# Mutations in a nanobody against a Methyloceanibacter SPOR domain

The nanobody covered a surface of β-strands, an adjoining helix end and a glycine-containing loop on its target, a SPOR domain-containing protein from Methyloceanibacter. All structures and binding effects were computed rather than measured.

Target sequence: MMAQPNMMPVPSIQQPGAAPQQMAAATPAAAPPAAASSYVVQLGSTKSQTDALANFADAQQKYPSLLGSYQPLVRKTDLGPKGTWYRLQVGPLADKDAAYRLCGQLKAKGHGDCLVMAQ

Starting nanobody: QVQLVETGGGLVQAGGSLRLSCVASGGTSSIYIMGWFRQAPGKERDFVAGIYSSDDSIYYQDSVKGRFTISRDNAKNTVYLQMNSLKPEDTAVYYCKASRREGGDGFILKTVWGRGTLVTVSS

Co-folded model of the target and the binder:
């Protein structure tokens, strides 16, 4: 049964443009530490866990300065008729700005399939 | 379904200019990123430039910064690559790429590629 904690990446953070709502210069009011709120950077989606892990290894090799210190997270998402997908993520990152910086750096190197999501 | 068609390739002398166009058709409202990649003979496809639909942020490979400019005409669903100061090492097939959001929450990104347009830069 569903006793596992549901990571809740409400789809609020897929908004494009690295929305500046919680900008570092604006006081993020009492933003909780990493334990209560954290972020992941999604690098892509695949149809199997094995492919997600292989894609992570390839991404680490392509971007070692950006990804070399991370371990992969693979999140299963069932979309019914559209199938079961495995989302490749890295994190957790405690700082929203750090997640957006990592994603921006990956985009600048051509990895445009990069999304920041809250947990 | 999204389809991408590139035009504007051709033969040009070093130091010259070309403008590539990529017209997107089909369900274009789901497109999140459009961009350009290139593949020289015997090499892997390499990133050139990208533009995001939400905020128009733009990214370039270092080797083309200052020489290439990506731009977009949203009314025509068209992305352009203006290539100036061309060098022989810019010779490649240039591919347009679009990434689309899918899934109920939009977390799945899928890639669509164009068929490519050949750019040859002679010395």
């Amino acid at each position: 049964m569903m006793a596992q904690p549901n990571m809740m990446p409400v789809p609020s953070i897929q908004q494009p443009g690295a929305a500046p709502q919680q900008m570092a210069a604006a006081t993020p009011a009492a933003a909780p530490p990493a334990a209560a709120s954290s972020y992941v950077v999604q690098l892509g989606s695949t149809k199997s866990q094995t492919d997600a892990l292989a894609n992570f290894a390839d991404a680490q090799q392509k971007y070692p300065s950006l990804l070399g210190s991370y371990q992969p997270l693979v999140r299963k998402t069932d979309l019914g008729p559209k199938g079961t997908w495995y989302r490749l993520q890295v994190g957790p990152l405690a700082d929203k700005d750090a997640a957006y910086r990592l994603c921006g750096q990956l985009k600048a190197k051509g990895h445009g399939d990069c999304l920041v999501m809250a947990q | 379904q999204v389809q991408l068609v590139e035009t504007g390739g051709g033969l040009v002398q070093a130091g010259g200019s070309l403008r590539l166009s990529c017209v997107a058709s089909g369900g274009t409202s789901s497109i999140y990123i459009m961009g350009w990649f290139r593949q020289a003979p015997g090499k892997e496809r390499d990133f050139v430039a990208g533009i995001y639909s939400s905020d128009d942020s733009i990214y370039y490979q270092d080797s083309v910064k200052g020489r290439f400019t990506i731009s977009r005409d949203n009314a025509k669903n068209t992305v352009y690559l203006q290539m100036n100061s061309l060098k022989p090492e810019d010779t490649a097939v240039y591919y347009c790429k679009a990434s689309r959001r899918e899934g109920g929450d939009g977390f799945i990104l899928k890639t669509v590629w164009g068929r490519g347009t050949l750019v040859t830069v002679s010395s």

Residues are numbered sequentially along each chain, not by an antibody scheme.

## CDR3 against the target's strands

The first mutant combined Leu109 to His and Lys110 to Glu in the binder's CDR3 loop, and predicted binding went up. Leucine had rested on target Asp113 and Leu115. In a shifted pose, His109 lay against target Gly44 and hydrogen-bonded to Gln42, Ser45 and the Asp113 backbone, while position 110 stayed on target Trp85. The added polar bonds may have helped, and both mutations were carried forward.

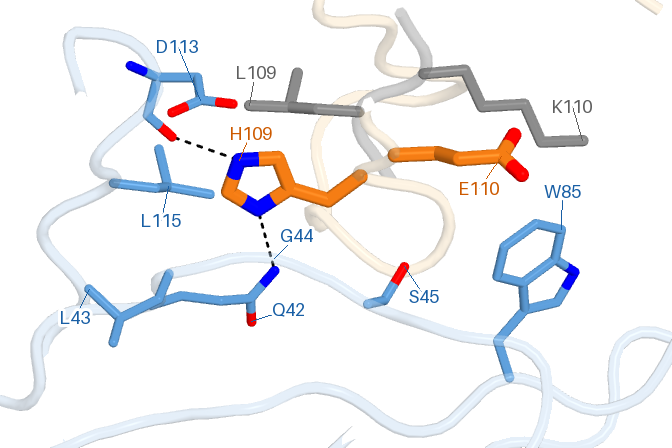
Leu109 to His and Lys110 to Glu near target Gln42, Ser45 and Trp85, with old side chains gray, new ones orange and target residues blue. These views use one predicted model apiece and draw its polar contacts as dashes; the discussion ignores those that don't recur across predictions.

Ser29 to Phe and Ile33 to Ser in CDR1, with Gly104 to Ala and Phe107 to Gln in CDR3, made the binder stick more tightly in the model. Gln107 kept a backbone bond to target Ser45 but gave up the ring's contacts with Thr77, Leu79 and Arg87. Binder Ser33 lost most of isoleucine's packing, positions 29 and 104 stayed free, and framework Arg45 gained a backbone bond to target Lys62. No single mutation could be credited, and all four entered the running best.

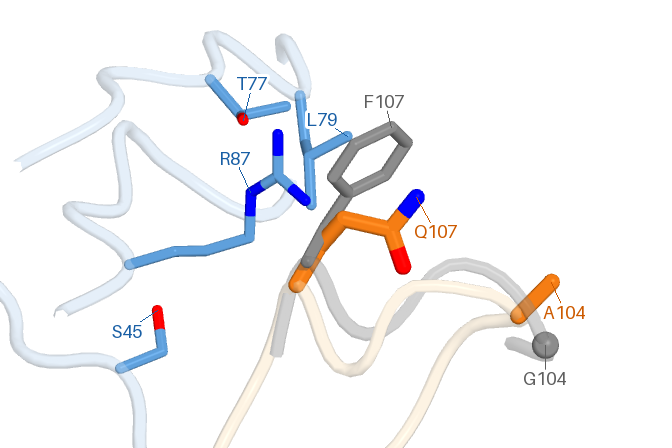
Phe107 to Gln and Gly104 to Ala, with target Ser45, Thr77, Leu79 and Arg87.

Ser53 to Phe in CDR2, with the reversions Ala104 to Gly, Gln107 to Phe and His109 to Leu, was predicted to render the binder far less potent at binding than the running best. Binder residues 107 and 109 had both bonded to target Ser45, whereas 53 and 104 had no stable contacts. The mutant could not be placed reliably, leaving the cause open.

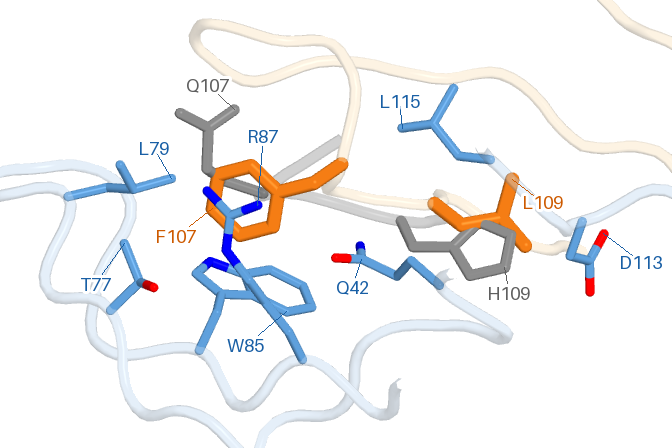
Gln107 to Phe and His109 to Leu, with target Leu79, Arg87 and Asp113.

Swapping in Ile31 to Asp and Gln107 to Phe left a much weaker predicted binder. Position 31, in CDR1, made no lasting contact in either form. Phe107 regained target Leu79 and Arg87, but framework Glu44 and Arg45 lost target Lys62. The ring may have favored a poorer seating, although the new charge could also have mattered.

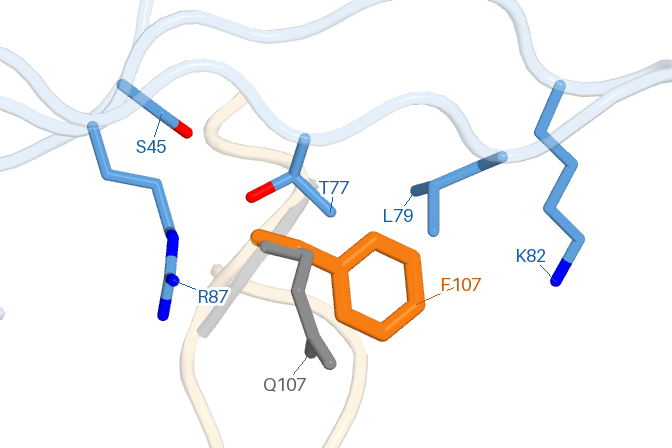
Gln107 to Phe beside target Ser45, Leu79 and Arg87.

## CDR2 at the helix end

With Tyr52 to Phe in CDR2 and Arg100 to Lys in CDR3, computed binding fell sharply. Tyr52 had touched target Lys107 and Gly112 and hydrogen-bonded to the Lys107 backbone. Phenylalanine, lacking the hydroxyl, kept only the Gly112 contact. Binder Arg100 had merely grazed target Asp113, so the missing hydroxyl seemed the likelier cause.

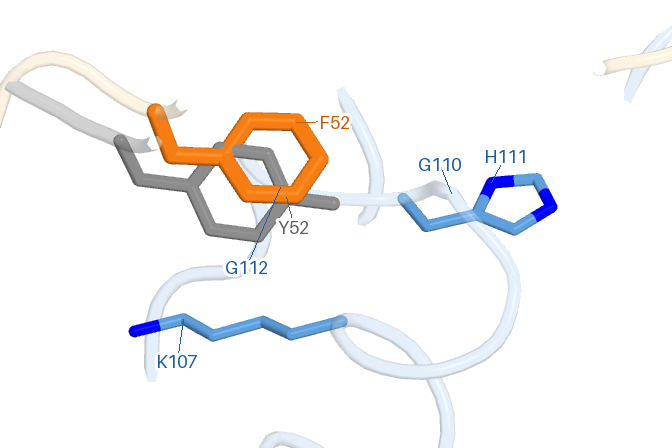
Tyr52 to Phe beside target Lys107 and Gly112.

Tyr52 to Val, with Glu102 to Tyr, Gly106 to Pro and Ile108 to Lys in CDR3, made the modelled binder hold on far less tightly. It adopted a different pose, with Val52 on target Lys62. Binder Glu102's salt bridge to target Lys82 disappeared, and Lys108 retained only target Trp85 from isoleucine's Leu79, Lys82 and Trp85 patch. Proline, which has no backbone NH, also lost glycine's bond to target Gln42.

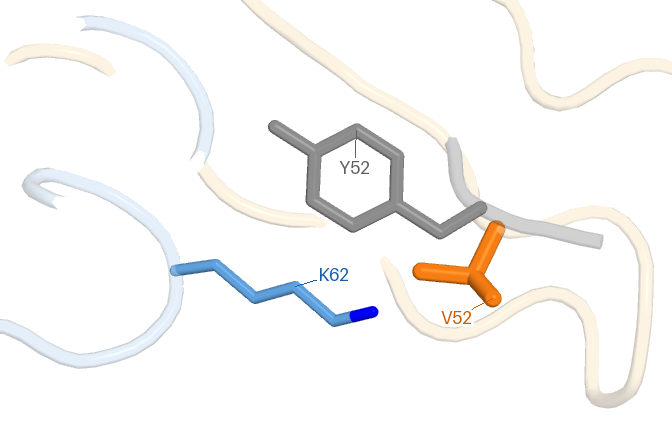
Tyr52 to Val near target Lys62, with the earlier binder superposed on the mutant's pose.

## CDR3 between strand and loop

Ser33 to Asn, Gln107 to Phe, His109 to Leu and Glu110 to Lys rendered predicted binding much less potent. Phe107 packed broadly on the target's strands, but Leu109 touched only target Asp113, and contacts at binder positions 33 and 110 were unchanged. The pose shifted, breaking the framework contacts with target Lys62 and binder Tyr52's hydrogen bond, which may have outweighed the extra packing.

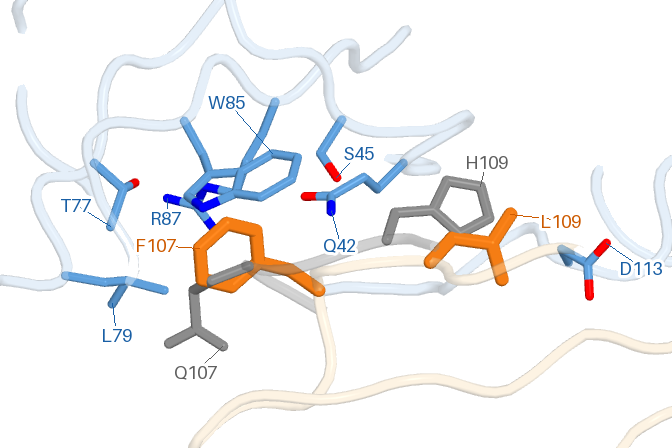
Gln107 to Phe and His109 to Leu, with target Ser45, Trp85, Arg87 and Asp113.

Introducing Asp55 to Ser in CDR2, with His109 to Leu and Thr111 to Val in CDR3, left a stronger predicted binder. Leu109 lost histidine's hydrogen bonds but still fitted against target Gly44, Ser45 and Asp113, suggesting that shape sufficed here. Neither Ser55 nor Val111 held a target contact, while binder Phe37 reached target Gly110 and binder Asp105 gained a backbone bond to target Arg87. The contacts did not single out a cause, and this mutant became the running best.

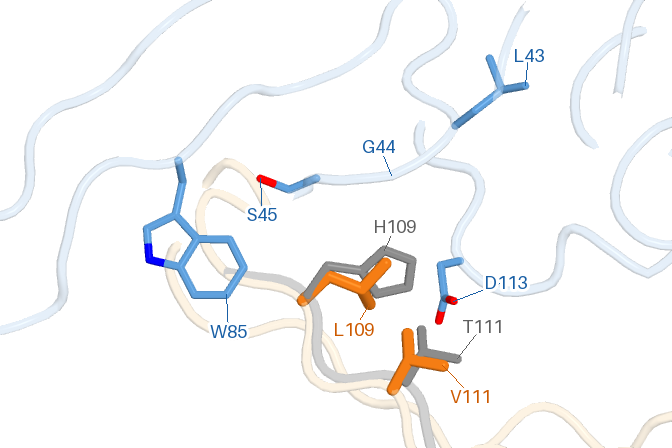
His109 to Leu and Thr111 to Val, with target Gly44, Ser45 and Asp113.

With Gln107 to Phe, Glu110 to Lys and Val111 to Thr, predicted binding dropped steeply. Of the replaced residues, only Gln107 had engaged the target, and no dependable pose emerged. Every return to Phe107 had thus accompanied a large loss, though always alongside other mutations.

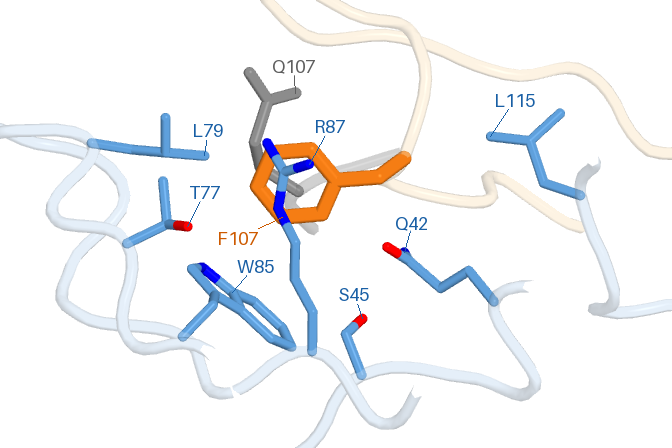
Gln107 to Phe, with target Ser45, Thr77, Leu79 and Arg87.

## CDR2 and CDR3 across the site

Tyr52 to Ile, Arg101 to Lys, Glu102 to Ile and Gly106 to Ala were predicted to make the binder stick far less tightly. Binder Tyr52 and Arg101 had bonded to the target backbone at Lys107 and Asp113, respectively, and binder Gly106 to target Gln42. The new contacts were uncertain, but isoleucine offered no hydroxyl, and lysine may have been a poor substitute for arginine's broad guanidinium group.

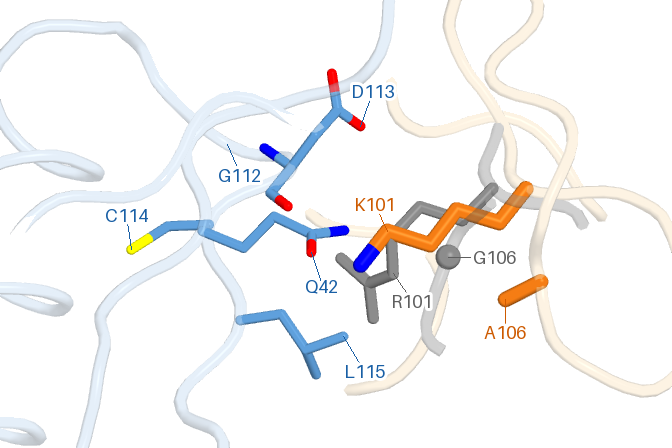
Arg101 to Lys and Gly106 to Ala, overlaid on the earlier pose near target Gln42, Asp113 and Leu115.

Tyr59 to Gly, Arg101 to Asp, Glu102 to Pro and Leu109 to Ile rendered the nanobody a far less potent binder in the model. Tyr59, in CDR2, had covered target Lys107 and Ala108. No convincing complex was found, but removing that ring and placing a negative charge near target Asp113 were plausible liabilities.

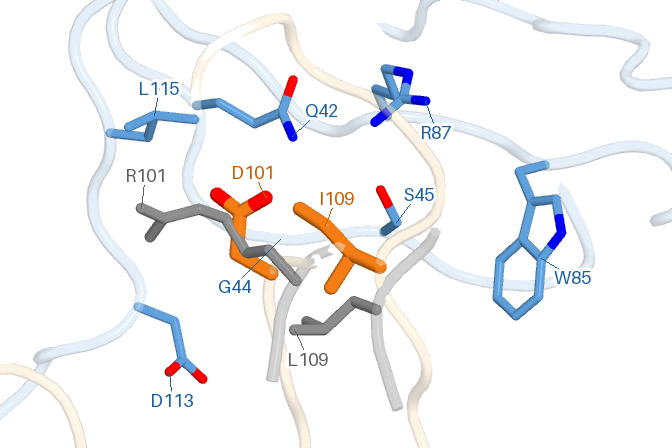
Leu109 to Ile and Arg101 to Asp, with target Gly44, Ser45, Asp113 and Leu115.

Swapping in Asp105 to Leu and Gly106 to Arg, both in CDR3, left expected binding much weaker. Leu105 kept a backbone bond to target Gln42 but lost the one to Arg87 and the contact with Met117. Arg106 leaned on target Leu115 instead of bonding to Gln42, and binder Leu109 left target Gly44 and Ser45. The loop may have depended on glycine's flexibility or aspartate's polarity to lie against the strands.

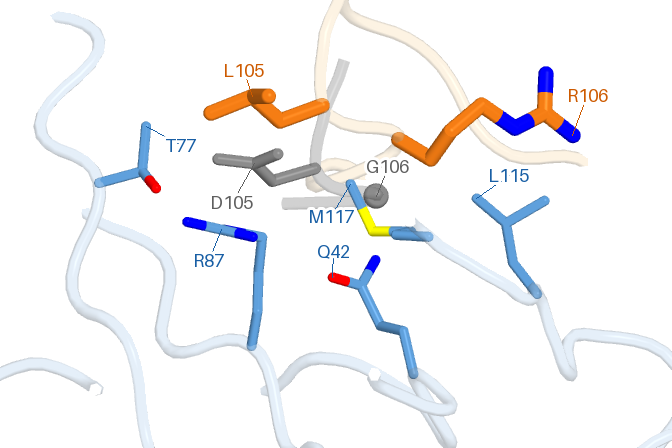
Asp105 to Leu and Gly106 to Arg near target Gln42, Arg87 and Leu115, with the earlier binder superposed on the mutant's pose.

With Tyr59 to Arg and Leu109 to Phe, modelled binding went far down. The mutant's placement was unresolved. Arginine may have been repelled by target Lys107, where tyrosine had packed, and phenylalanine may have been too bulky for leucine's place against target Gly44 and Ser45.

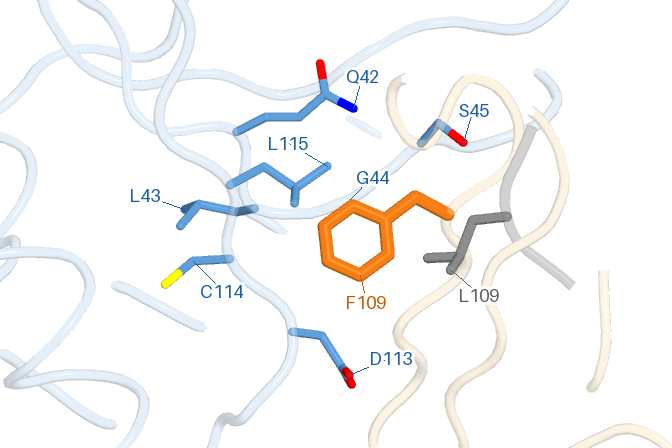
Leu109 to Phe, with target Gly44, Ser45 and Asp113.

Ser53 to Trp, Ile108 to Leu, Leu109 to Phe and Val111 to Thr greatly loosened the binder's predicted hold. Positions 53 and 111 had lacked stable contacts, whereas 108 and 109 had sat on the target's strands. Reshaping that pair may have spoiled the fit, though there was no reliable pose to confirm it.

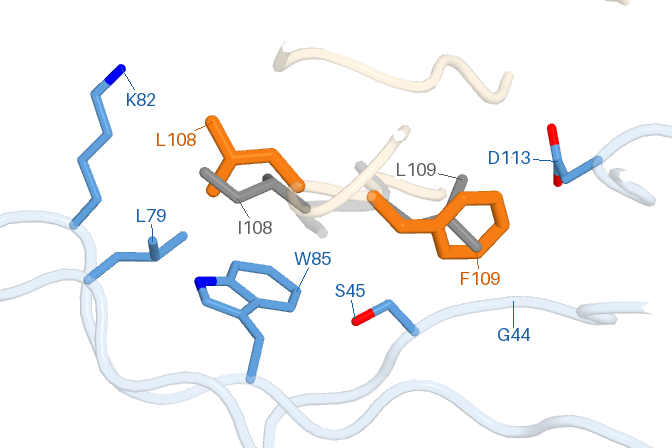
Leu109 to Phe and Ile108 to Leu, overlaid on the earlier pose near target Gly44, Leu79 and Trp85.

Tyr59 to Ser, Arg101 to Lys, Ile108 to Trp and Leu109 to Phe rendered computed binding far less potent than that of the running best. The mutations removed a ring from the target's helix, altered the partner of target Asp113 and put two large aromatics in place of aliphatic residues on the strands. With no credible complex, their effects could not be separated.

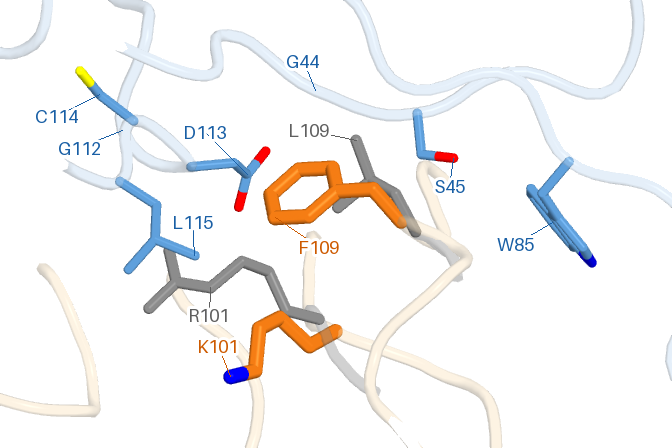
Leu109 to Phe and Arg101 to Lys, overlaid on the earlier pose near target Gly44, Asp113 and Leu115.

## The whole interface

The best design overall was the eighth mutant, which had a confidently modelled interface and was predicted to bind far better than the start. It carried Phe29, Ser33, Ser55, Ala104, Gln107, Glu110 and Val111, with leucine restored at 109.

Final nanobody: QVQLVETGGGLVQAGGSLRLSCVASGGTFSIYSMGWFRQAPGKERDFVAGIYSSSDSIYYQDSVKGRFTISRDNAKNTVYLQMNSLKPEDTAVYYCKASRREGADGQILEVVWGRGTLVTVSS

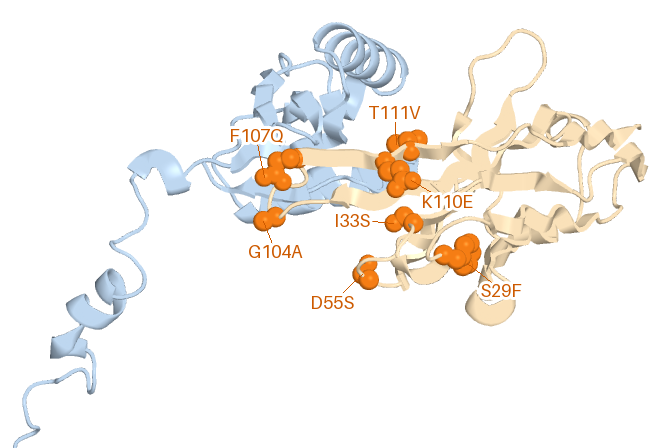
The final complex, with the target pale blue, the binder pale orange and side chains that differ from the start as orange spheres.

On the strands, the predictions favored a CDR3 whose Asp105, Gly106 and Gln107 made backbone bonds to target Gln42, Arg87 and Ser45, followed by medium-sized side chains: isoleucine at 108 and leucine, or possibly histidine, at 109. Target Asp113 was served by hydrogen-bond donors, binder Ser99 and Arg101. The helix end and loop suited binder aromatics, namely Phe37, Phe47, Tyr59 and Tyr52 with its hydroxyl, while framework Glu44 and Arg45 held target Lys62.

The predictions disfavored binders with phenylalanine at 107 or 109, without tyrosine at 52 or 59, or with replacements for Arg101, Glu102, Gly106 or Ile108. Because every mutant combined several mutations, these preferences remained inferences for any single position.